# Editing a minibinder against SpoVG

The target was the bacterial septation protein SpoVG: MQITDVRIQIIKSPRNKLMAFASLTIDDALVIKDFQIFSATSGCFVGMPSRKMPDGTWRETVFAISTELSEQIKQTILRAYEDEINKPENRPDHNP

The starting binder was: GNEDYEKAEIIIDEILDILKDDSFLTIGLKDIAKENIGNPDALKAFKELVIKARKNKRIFKSIFYSLVLDQESIEDVVKKHMKKLN

This is the structural model for those sequences.
């Protein structure tokens, strides 16, 4: 099983800890959308795709069973996020 | 007052000890607890929720998403999730 594409959608004016969304393509065959990237004092971290249930609580719709896959997904997304925010058009000192 | 901040600091330290694993979710919940140092009653209720839910990762994730994605207050998130645990 291989992650074959990662796409980052940066939130331009974030109002809370949510900084971006991500999607993954698995084996050039399966797309999983709506991963979240959150900011924290120790760095950024990844939320799994989730939906709000009728009772108002949240439930993950996708999760990795193995620790190894969970870490691979998170590190792949975080690496892509770092690359995306460091592009010249997205850097804080770049003010169009 | 000064006594309220001391109570909040103790409660925050207790929450951080309960959430001591280094998962990314745990880091996010620790930050939220620290951001609420001005509200010791909410922190006390949050600690009680964390204790009750500590073996249920699904509830922890729901708590975090409610706070961040729905931007709910800590008090409302506690009330909603405590009802589900009772």
């Amino acid at each position: 099983m291989q992650i074959t594409d990662v796409r980052i959608q940066i939130i331009k004016s974030p109002r809370n800890k949510l900084m971006a969304f991500a999607s993954l393509t698995i084996d050039d065959a399966l797309v999983i959308k709506d991963f979240q990237i959150f900011s924290a004092t120790s760095g950024c971290f990844v939320g799994m795709p989730s939906r709000k249930m009728p009772d108002g609580t949240w439930r993950e719709t996708v999760f990795a069973i193995s620790t190894e896959l969970s870490e691979q997904i998170k590190q792949t997304i975080l690496r892509a996020y770092e690359d995306e925010i460091n592009k010249p058009e997205n850097r804080p000192d770049h003010n169009p | 007052g000064n006594e309220d901040y001391e109570k909040a600091e103790i409660i925050i330290d207790e929450i951080l000890d309960i959430l001591k694993d280094d998962s990314f979710l745990t880091i996010g919940l620790k930050d939220i607890a620290k951001e609420n140092i001005g509200n010791p009653d909410a922190l006390k209720a949050f600690k009680e929720l964390v204790i009750k839910a500590r073996k249920n990762k699904r509830i922890f994730k729901s708590i975090f998403y409610s706070l961040v994605l729905d931007q709910e207050s800590i008090e409302d998130v506690v009330k909603k999730h405590m009802k589900k645990l009772n």

Every structure here came from a model, and every effect on binding was predicted from those structures rather than measured.

## Outside the contact surface

The first design carried D41K, and predicted binding was essentially unchanged. Position 41 sat in the binder's third helix, where neither aspartate nor lysine kept in touch with SpoVG, which probably explains why even a charge reversal mattered so little. The starting binder remained the parent sequence, the one on which the next edit was made.

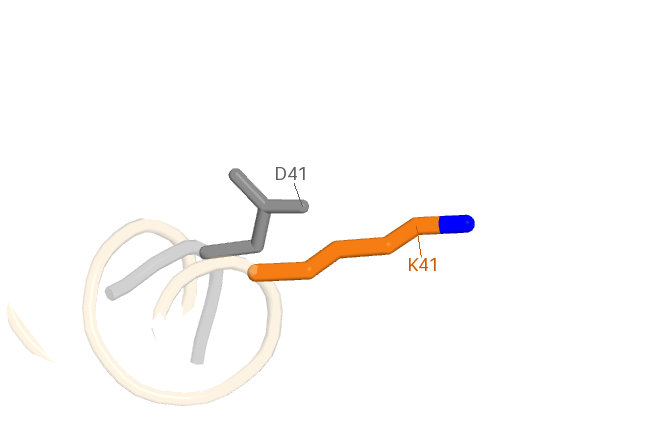
D41K, with the old side chain gray and the new one orange; target residues, blue in these close-ups, were too distant to draw. The close-ups each come from a single predicted structure, whose polar contacts are dashed; the discussion ignores those that don't recur across predictions.

With A45G, in the same helix, the modelled interface was about as good as before. Glycine generally makes a helix less stable, but neither residue had a lasting contact with the target. The edit was not kept.

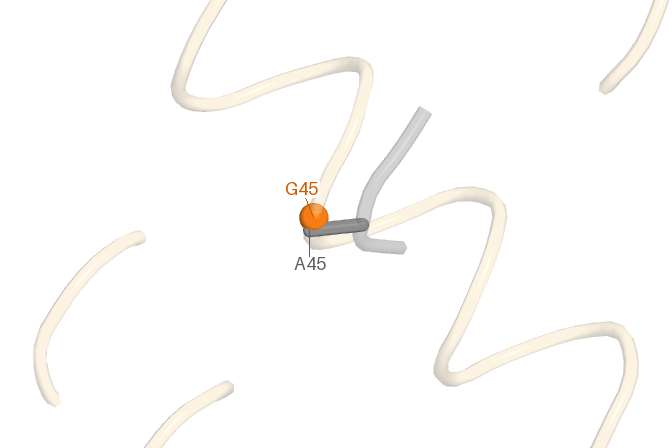
A45G, with no target residue near enough to draw.

## Along the target's strands

Next came S66Q, in the binder's fourth helix, and predicted binding improved. Serine had only brushed the target's Gly56 and Trp58, and the longer glutamine brushed Thr57 as well.

Now consider the residue next door. Binder Tyr65 gained a hydrogen bond and packing with target Gln36, while binder Lys80 and His81 lost their contacts with target Gly56 and Thr57, respectively. The benefit may therefore have come from a small resettling of the interface. S66Q became part of the parent sequence.

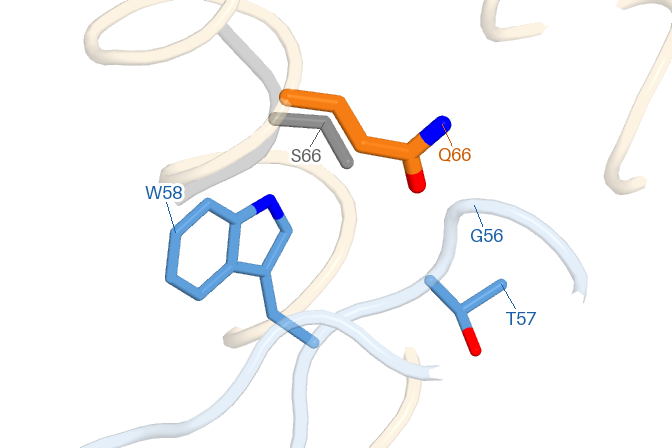
S66Q beside target Gly56, Thr57 and Trp58.

The pair F24V/R58E was computed to be unfavorable. In the binder's second helix, Phe24 had rested against target Phe45, and valine still did, though with a smaller side chain. In the fourth helix, Glu58 removed the like-charge pairing of Arg58 with target Arg59, but only grazed that arginine and target Trp58. The salt bridge you might have expected never appeared. Either edit could have been responsible, and both were dropped.

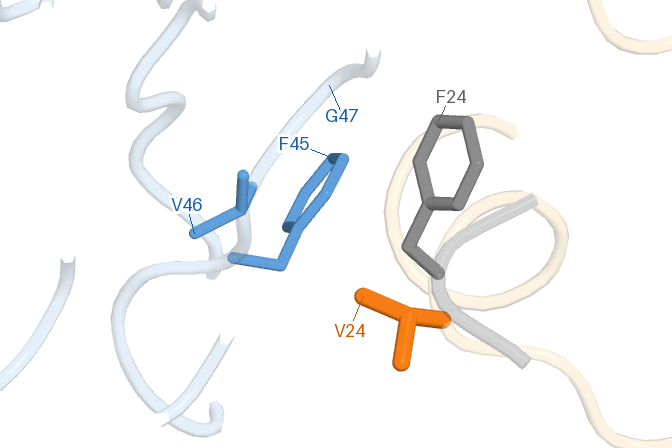
F24V with target Phe45, Val46 and Gly47.

## The target's loop around Asn16

V68Q, in the fourth helix, made predicted binding much weaker. The binder's valine had nestled against target Asn16, Lys17 and Phe38. Glutamine kept the backbone hydrogen bond to Asn16 but packed only against Lys17, and binder Tyr65 lost its hold on target Gln36. A flexible, polar side chain was probably a poor substitute for a compact hydrophobic one beside an aromatic ring. Valine stayed.

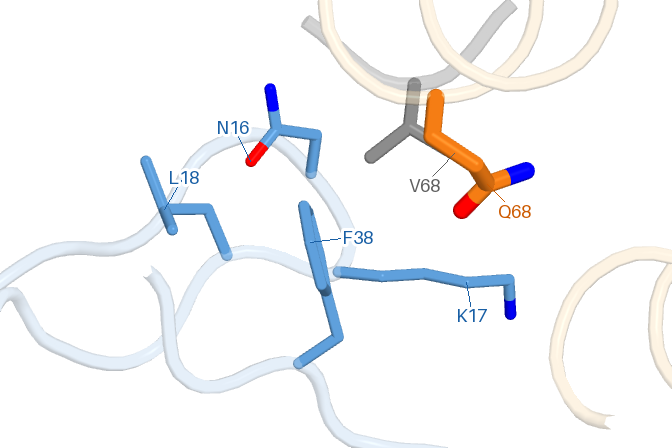
V68Q among target Asn16, Lys17, Leu18 and Phe38.

The design with Q71L, in the loop after that helix, was predicted to bind worse. Glutamine had lightly touched target Arg15 and Asn16, whereas leucine only skimmed Asn16. Binder His81 regained its packing against target Thr57, evidently without compensating. This edge may suit a polar side chain, though such faint contacts explain little. The parent sequence kept Gln71.

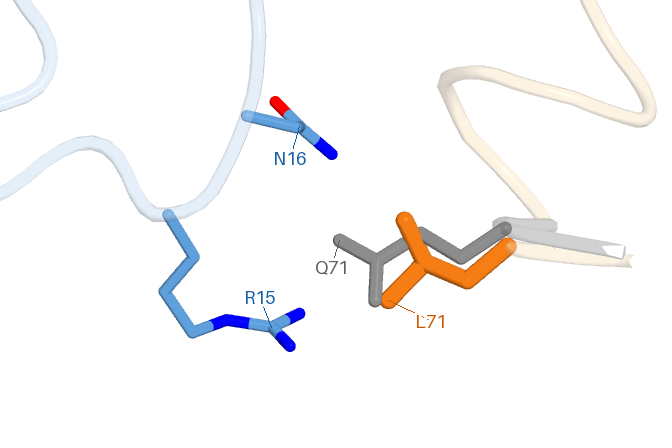
Q71L near target Arg15 and Asn16.

## Around the target's Trp58 and Phe38

With S62Y, the modelled interface deteriorated sharply. Ser62, in the binder's fourth helix, had lain against target Trp58 and hydrogen-bonded to its backbone. The tyrosine design could not be placed reliably on the target, so there were no new contacts to interpret. A reasonable inference is that this close approach left no room for a ring. The edit was discarded.

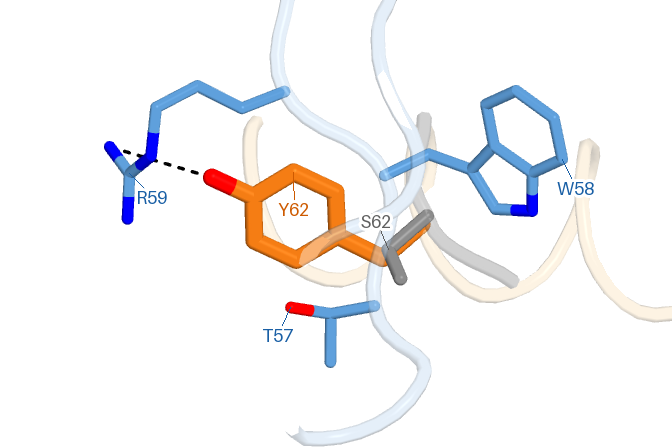
S62Y with target Thr57, Trp58 and Arg59.

F64D/Y65W, in the middle of the same helix, was computed to be highly unfavorable. Binder Phe64 had packed against target Phe38 and Phe45. Binder Tyr65 had contacted target Gln36, Phe38, Ser50 and Trp58, with hydrogen bonds to Gln36 and the backbone of target Met48.

The edited binder had no trustworthy bound arrangement. Aspartate would put a charge against aromatic rings, and tryptophan would add bulk while removing tyrosine's hydroxyl. Either might have done the damage, and neither was carried forward.

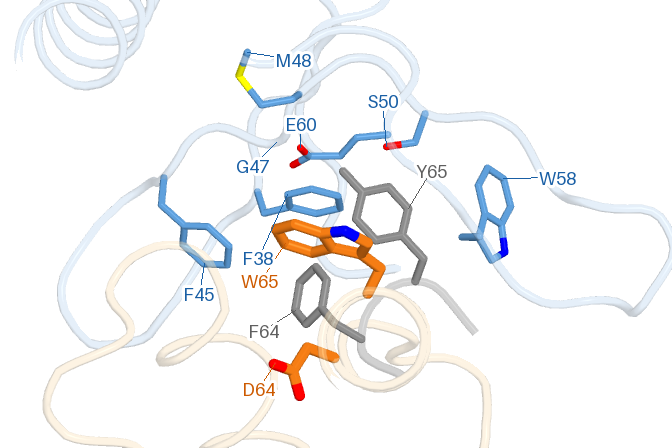
F64D/Y65W laid onto the parent's pose, with target residues including Phe38, Phe45, Met48, Ser50 and Trp58.

Farther along the helix, L69Y/D70E reduced predicted binding. Binder Leu69 had touched target Leu18, Phe38 and Trp58; tyrosine lost Phe38 but added a backbone hydrogen bond to target Asn16. Glu70 reproduced the aspartate's interactions, including the salt bridge to target Lys52 and the hydrogen bond to Trp58.

Elsewhere, new packing appeared against target Val46, Thr57 and Arg59, while binder Lys84 lost its salt bridge to target Asp55. Notice that fresh contacts did not guarantee a gain. The cost could not be assigned to either edit, and the parent sequence stood.

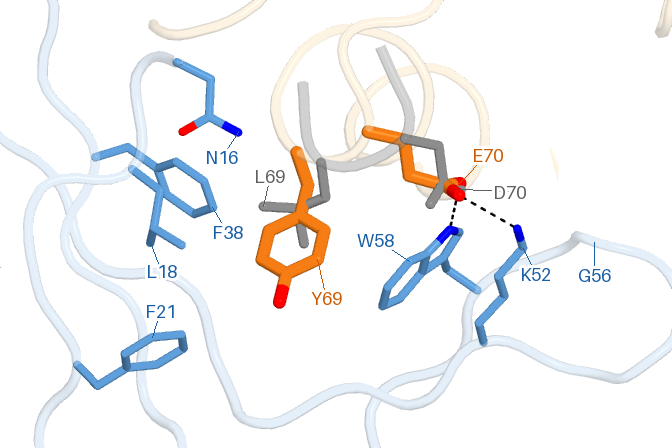
L69Y/D70E with target residues including Asn16, Leu18, Phe38, Lys52 and Trp58.

## The flanks at target Asp55 and Thr41

Predicted binding was weaker with Q66M/K84N. Methionine grazed target Gly56, Thr57 and Trp58 just as glutamine had. In the binder's fifth helix, the short, neutral Asn84 gave up lysine's salt bridge to target Asp55, and binder Tyr65 also stopped packing against target Gln36. Both losses were plausible causes, but the edits were not tested separately. The pair was set aside.

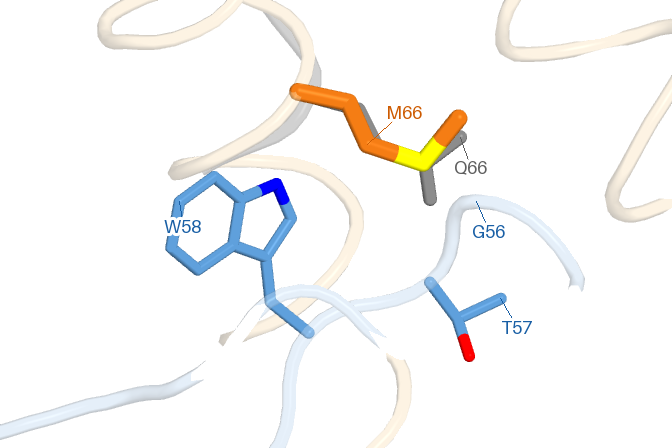
Q66M beside target Gly56, Thr57 and Trp58.

On the second helix, I27T/D31E caused the modelled interface to deteriorate. Threonine still met target Phe45, as isoleucine had. Glu31 preserved the aspartate's contact with target Ala40 and its hydrogen bonds to target Thr41, but no longer packed against that threonine. Meanwhile, binder Phe24 picked up target Gly47. The shorter acid may have fitted more snugly, although a cost from I27T could not be excluded. Neither edit was retained.

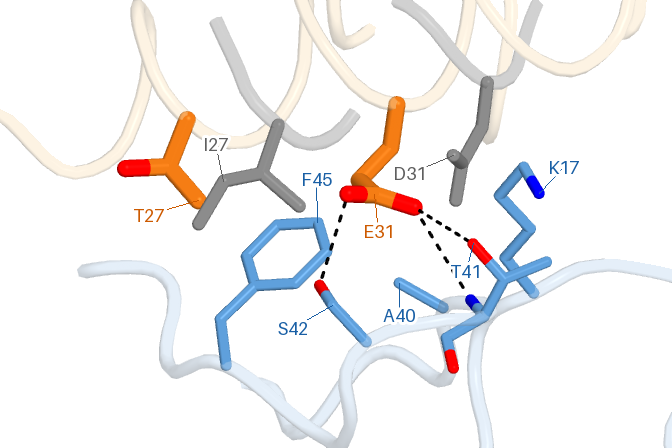
I27T/D31E with target Lys17, Ala40, Thr41, Ser42 and Phe45.

## The aromatic surface, from target Trp58 to Phe45

The S62L design was predicted to bind far worse. Leucine lost serine's packing and hydrogen bond with target Trp58 and scarcely reached target Gly56. The whole binder shifted: its Phe24 gained packing, but its Lys61 lost a salt bridge to target Glu60, and its Tyr65 lost the hydrogen bond to target Gln36.

Put this beside S62Y. Both larger residues were very costly, suggesting that the site called for a small side chain able to bond to the target's backbone. Serine remained.

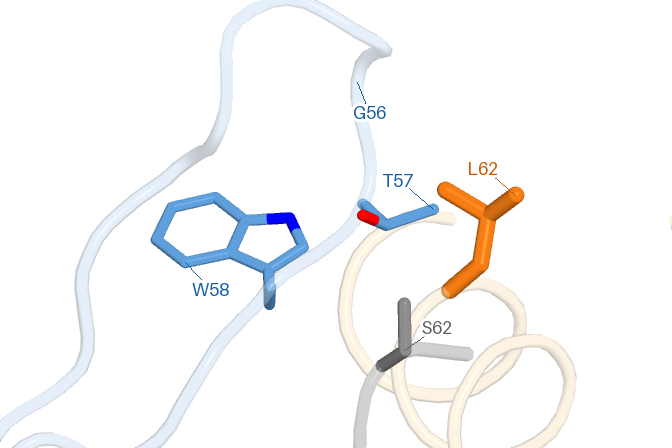
S62L with target Gly56, Thr57 and Trp58.

I27K/L69M was computed to be favorable. Binder Lys27 lay against target Phe45, as isoleucine had, and binder Met69 kept leucine's contacts with target Leu18, Phe38 and Trp58. Lysine's long hydrocarbon stem can rest on a ring, and flexible methionine can adapt to a hydrophobic hollow. Still, the unchanged contacts revealed neither the reason for the gain nor which edit supplied it. Both entered the parent sequence.

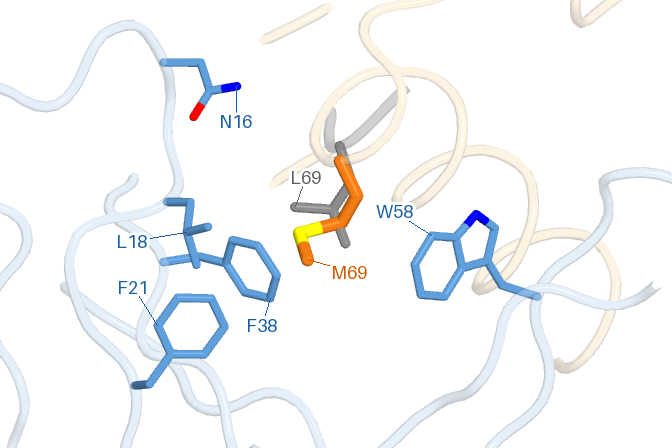
L69M among target Asn16, Leu18, Phe21, Phe38 and Trp58.

## The rim of the interface and beyond

D13S/T26V gave stronger predicted binding. These positions, in the binder's first and second helices, had no persistent target contact before or after, and binder Lys61 even lost its packing against target Glu60, though their salt bridge survived. The contacts did not explain this result; an effect on the binder's own fold or charge was possible. Both edits were carried forward.

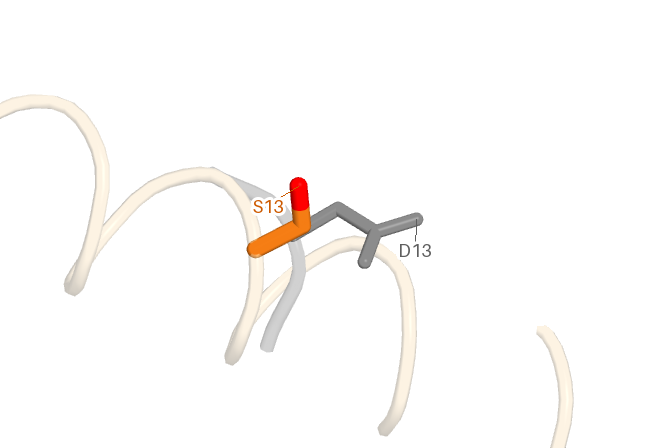
D13S, with the old binder laid onto the new pose and no target residue near enough to draw.

With R58S, predicted binding was reduced. Serine removed the positive charge near target Arg59 but made no stable contact of its own, and binder Ser62 stopped packing against target Trp58. Recall that the design containing R58E had also lost ground. Despite the apparent repulsion, arginine may have helped seat the fourth helix, and it stayed.

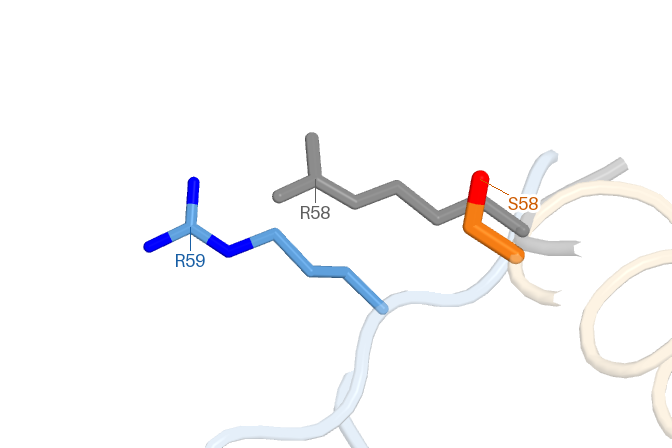
R58S near target Arg59.

The modelled interface deteriorated with N56S/V78T, in a binder loop and the fifth helix, respectively. Neither position engaged the target steadily in either form. Yet binder Asp31 traded packing against target Thr41 for a salt bridge to target Lys17, binder Ser62 moved its packing from target Trp58 to Thr57, and binder Tyr65 lost its hydrogen bond to the backbone of target Met48. The effect was presumably indirect, and the pair was dropped.

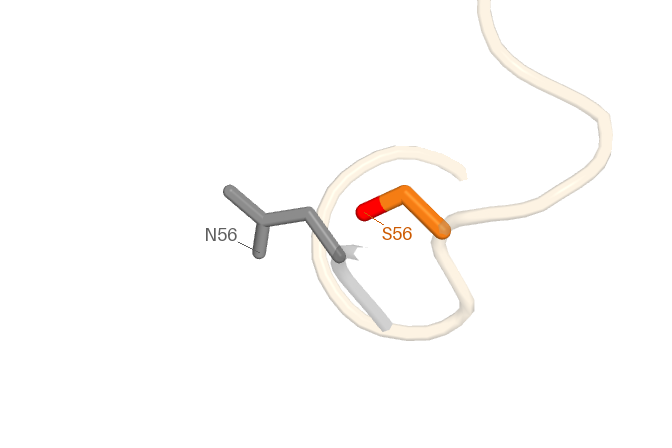
N56S, with no target residue near enough to draw.

## The whole interface

The best design carried D13S/T26V/I27K/S66Q/L69M. Its interface was modelled with confidence, and it was predicted to bind far better than the starting binder.

Its sequence was: GNEDYEKAEIIISEILDILKDDSFLVKGLKDIAKENIGNPDALKAFKELVIKARKNKRIFKSIFYQLVMDQESIEDVVKKHMKKLN

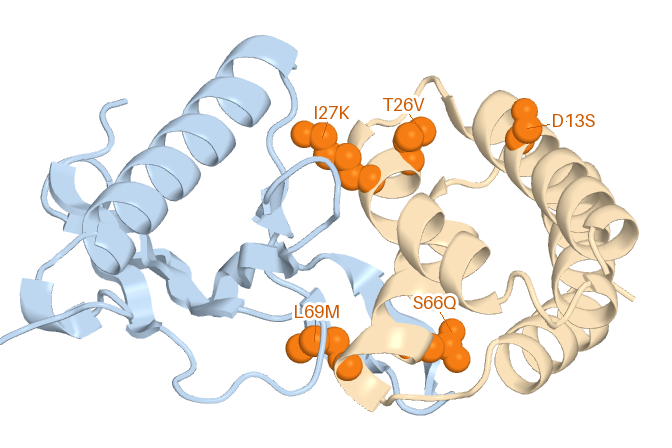
The final complex, with the target pale blue, the binder pale orange and side chains that differ from the start as orange spheres.

So what did SpoVG want from a binder? The predictions favored a hydrophobic face, built from binder Phe24, Phe64, Tyr65, Val68 and Met69, across target Phe38, Phe45 and Trp58. That meant rings at 24, 64 and 65, with tyrosine also bonding to target Gln36 and Met48, a compact nonpolar residue at 68, and a nonaromatic hydrophobic one at 69.

Around that face, they favored a small hydrogen-bonding serine at binder position 62 and glutamines at 66 and 71. The best model also paired binder Asp31 with target Thr41, and matched binder Glu35, Lys61, Asp70 and Lys84 to the opposite charges of target Lys17, Glu60, Lys52 and Asp55, respectively.

The predictions argued against removing binder Arg58 merely because its charge looked misplaced. They argued most strongly against bulk at 62, a polar glutamine at 68, and the combination of aspartate at 64 with tryptophan at 65.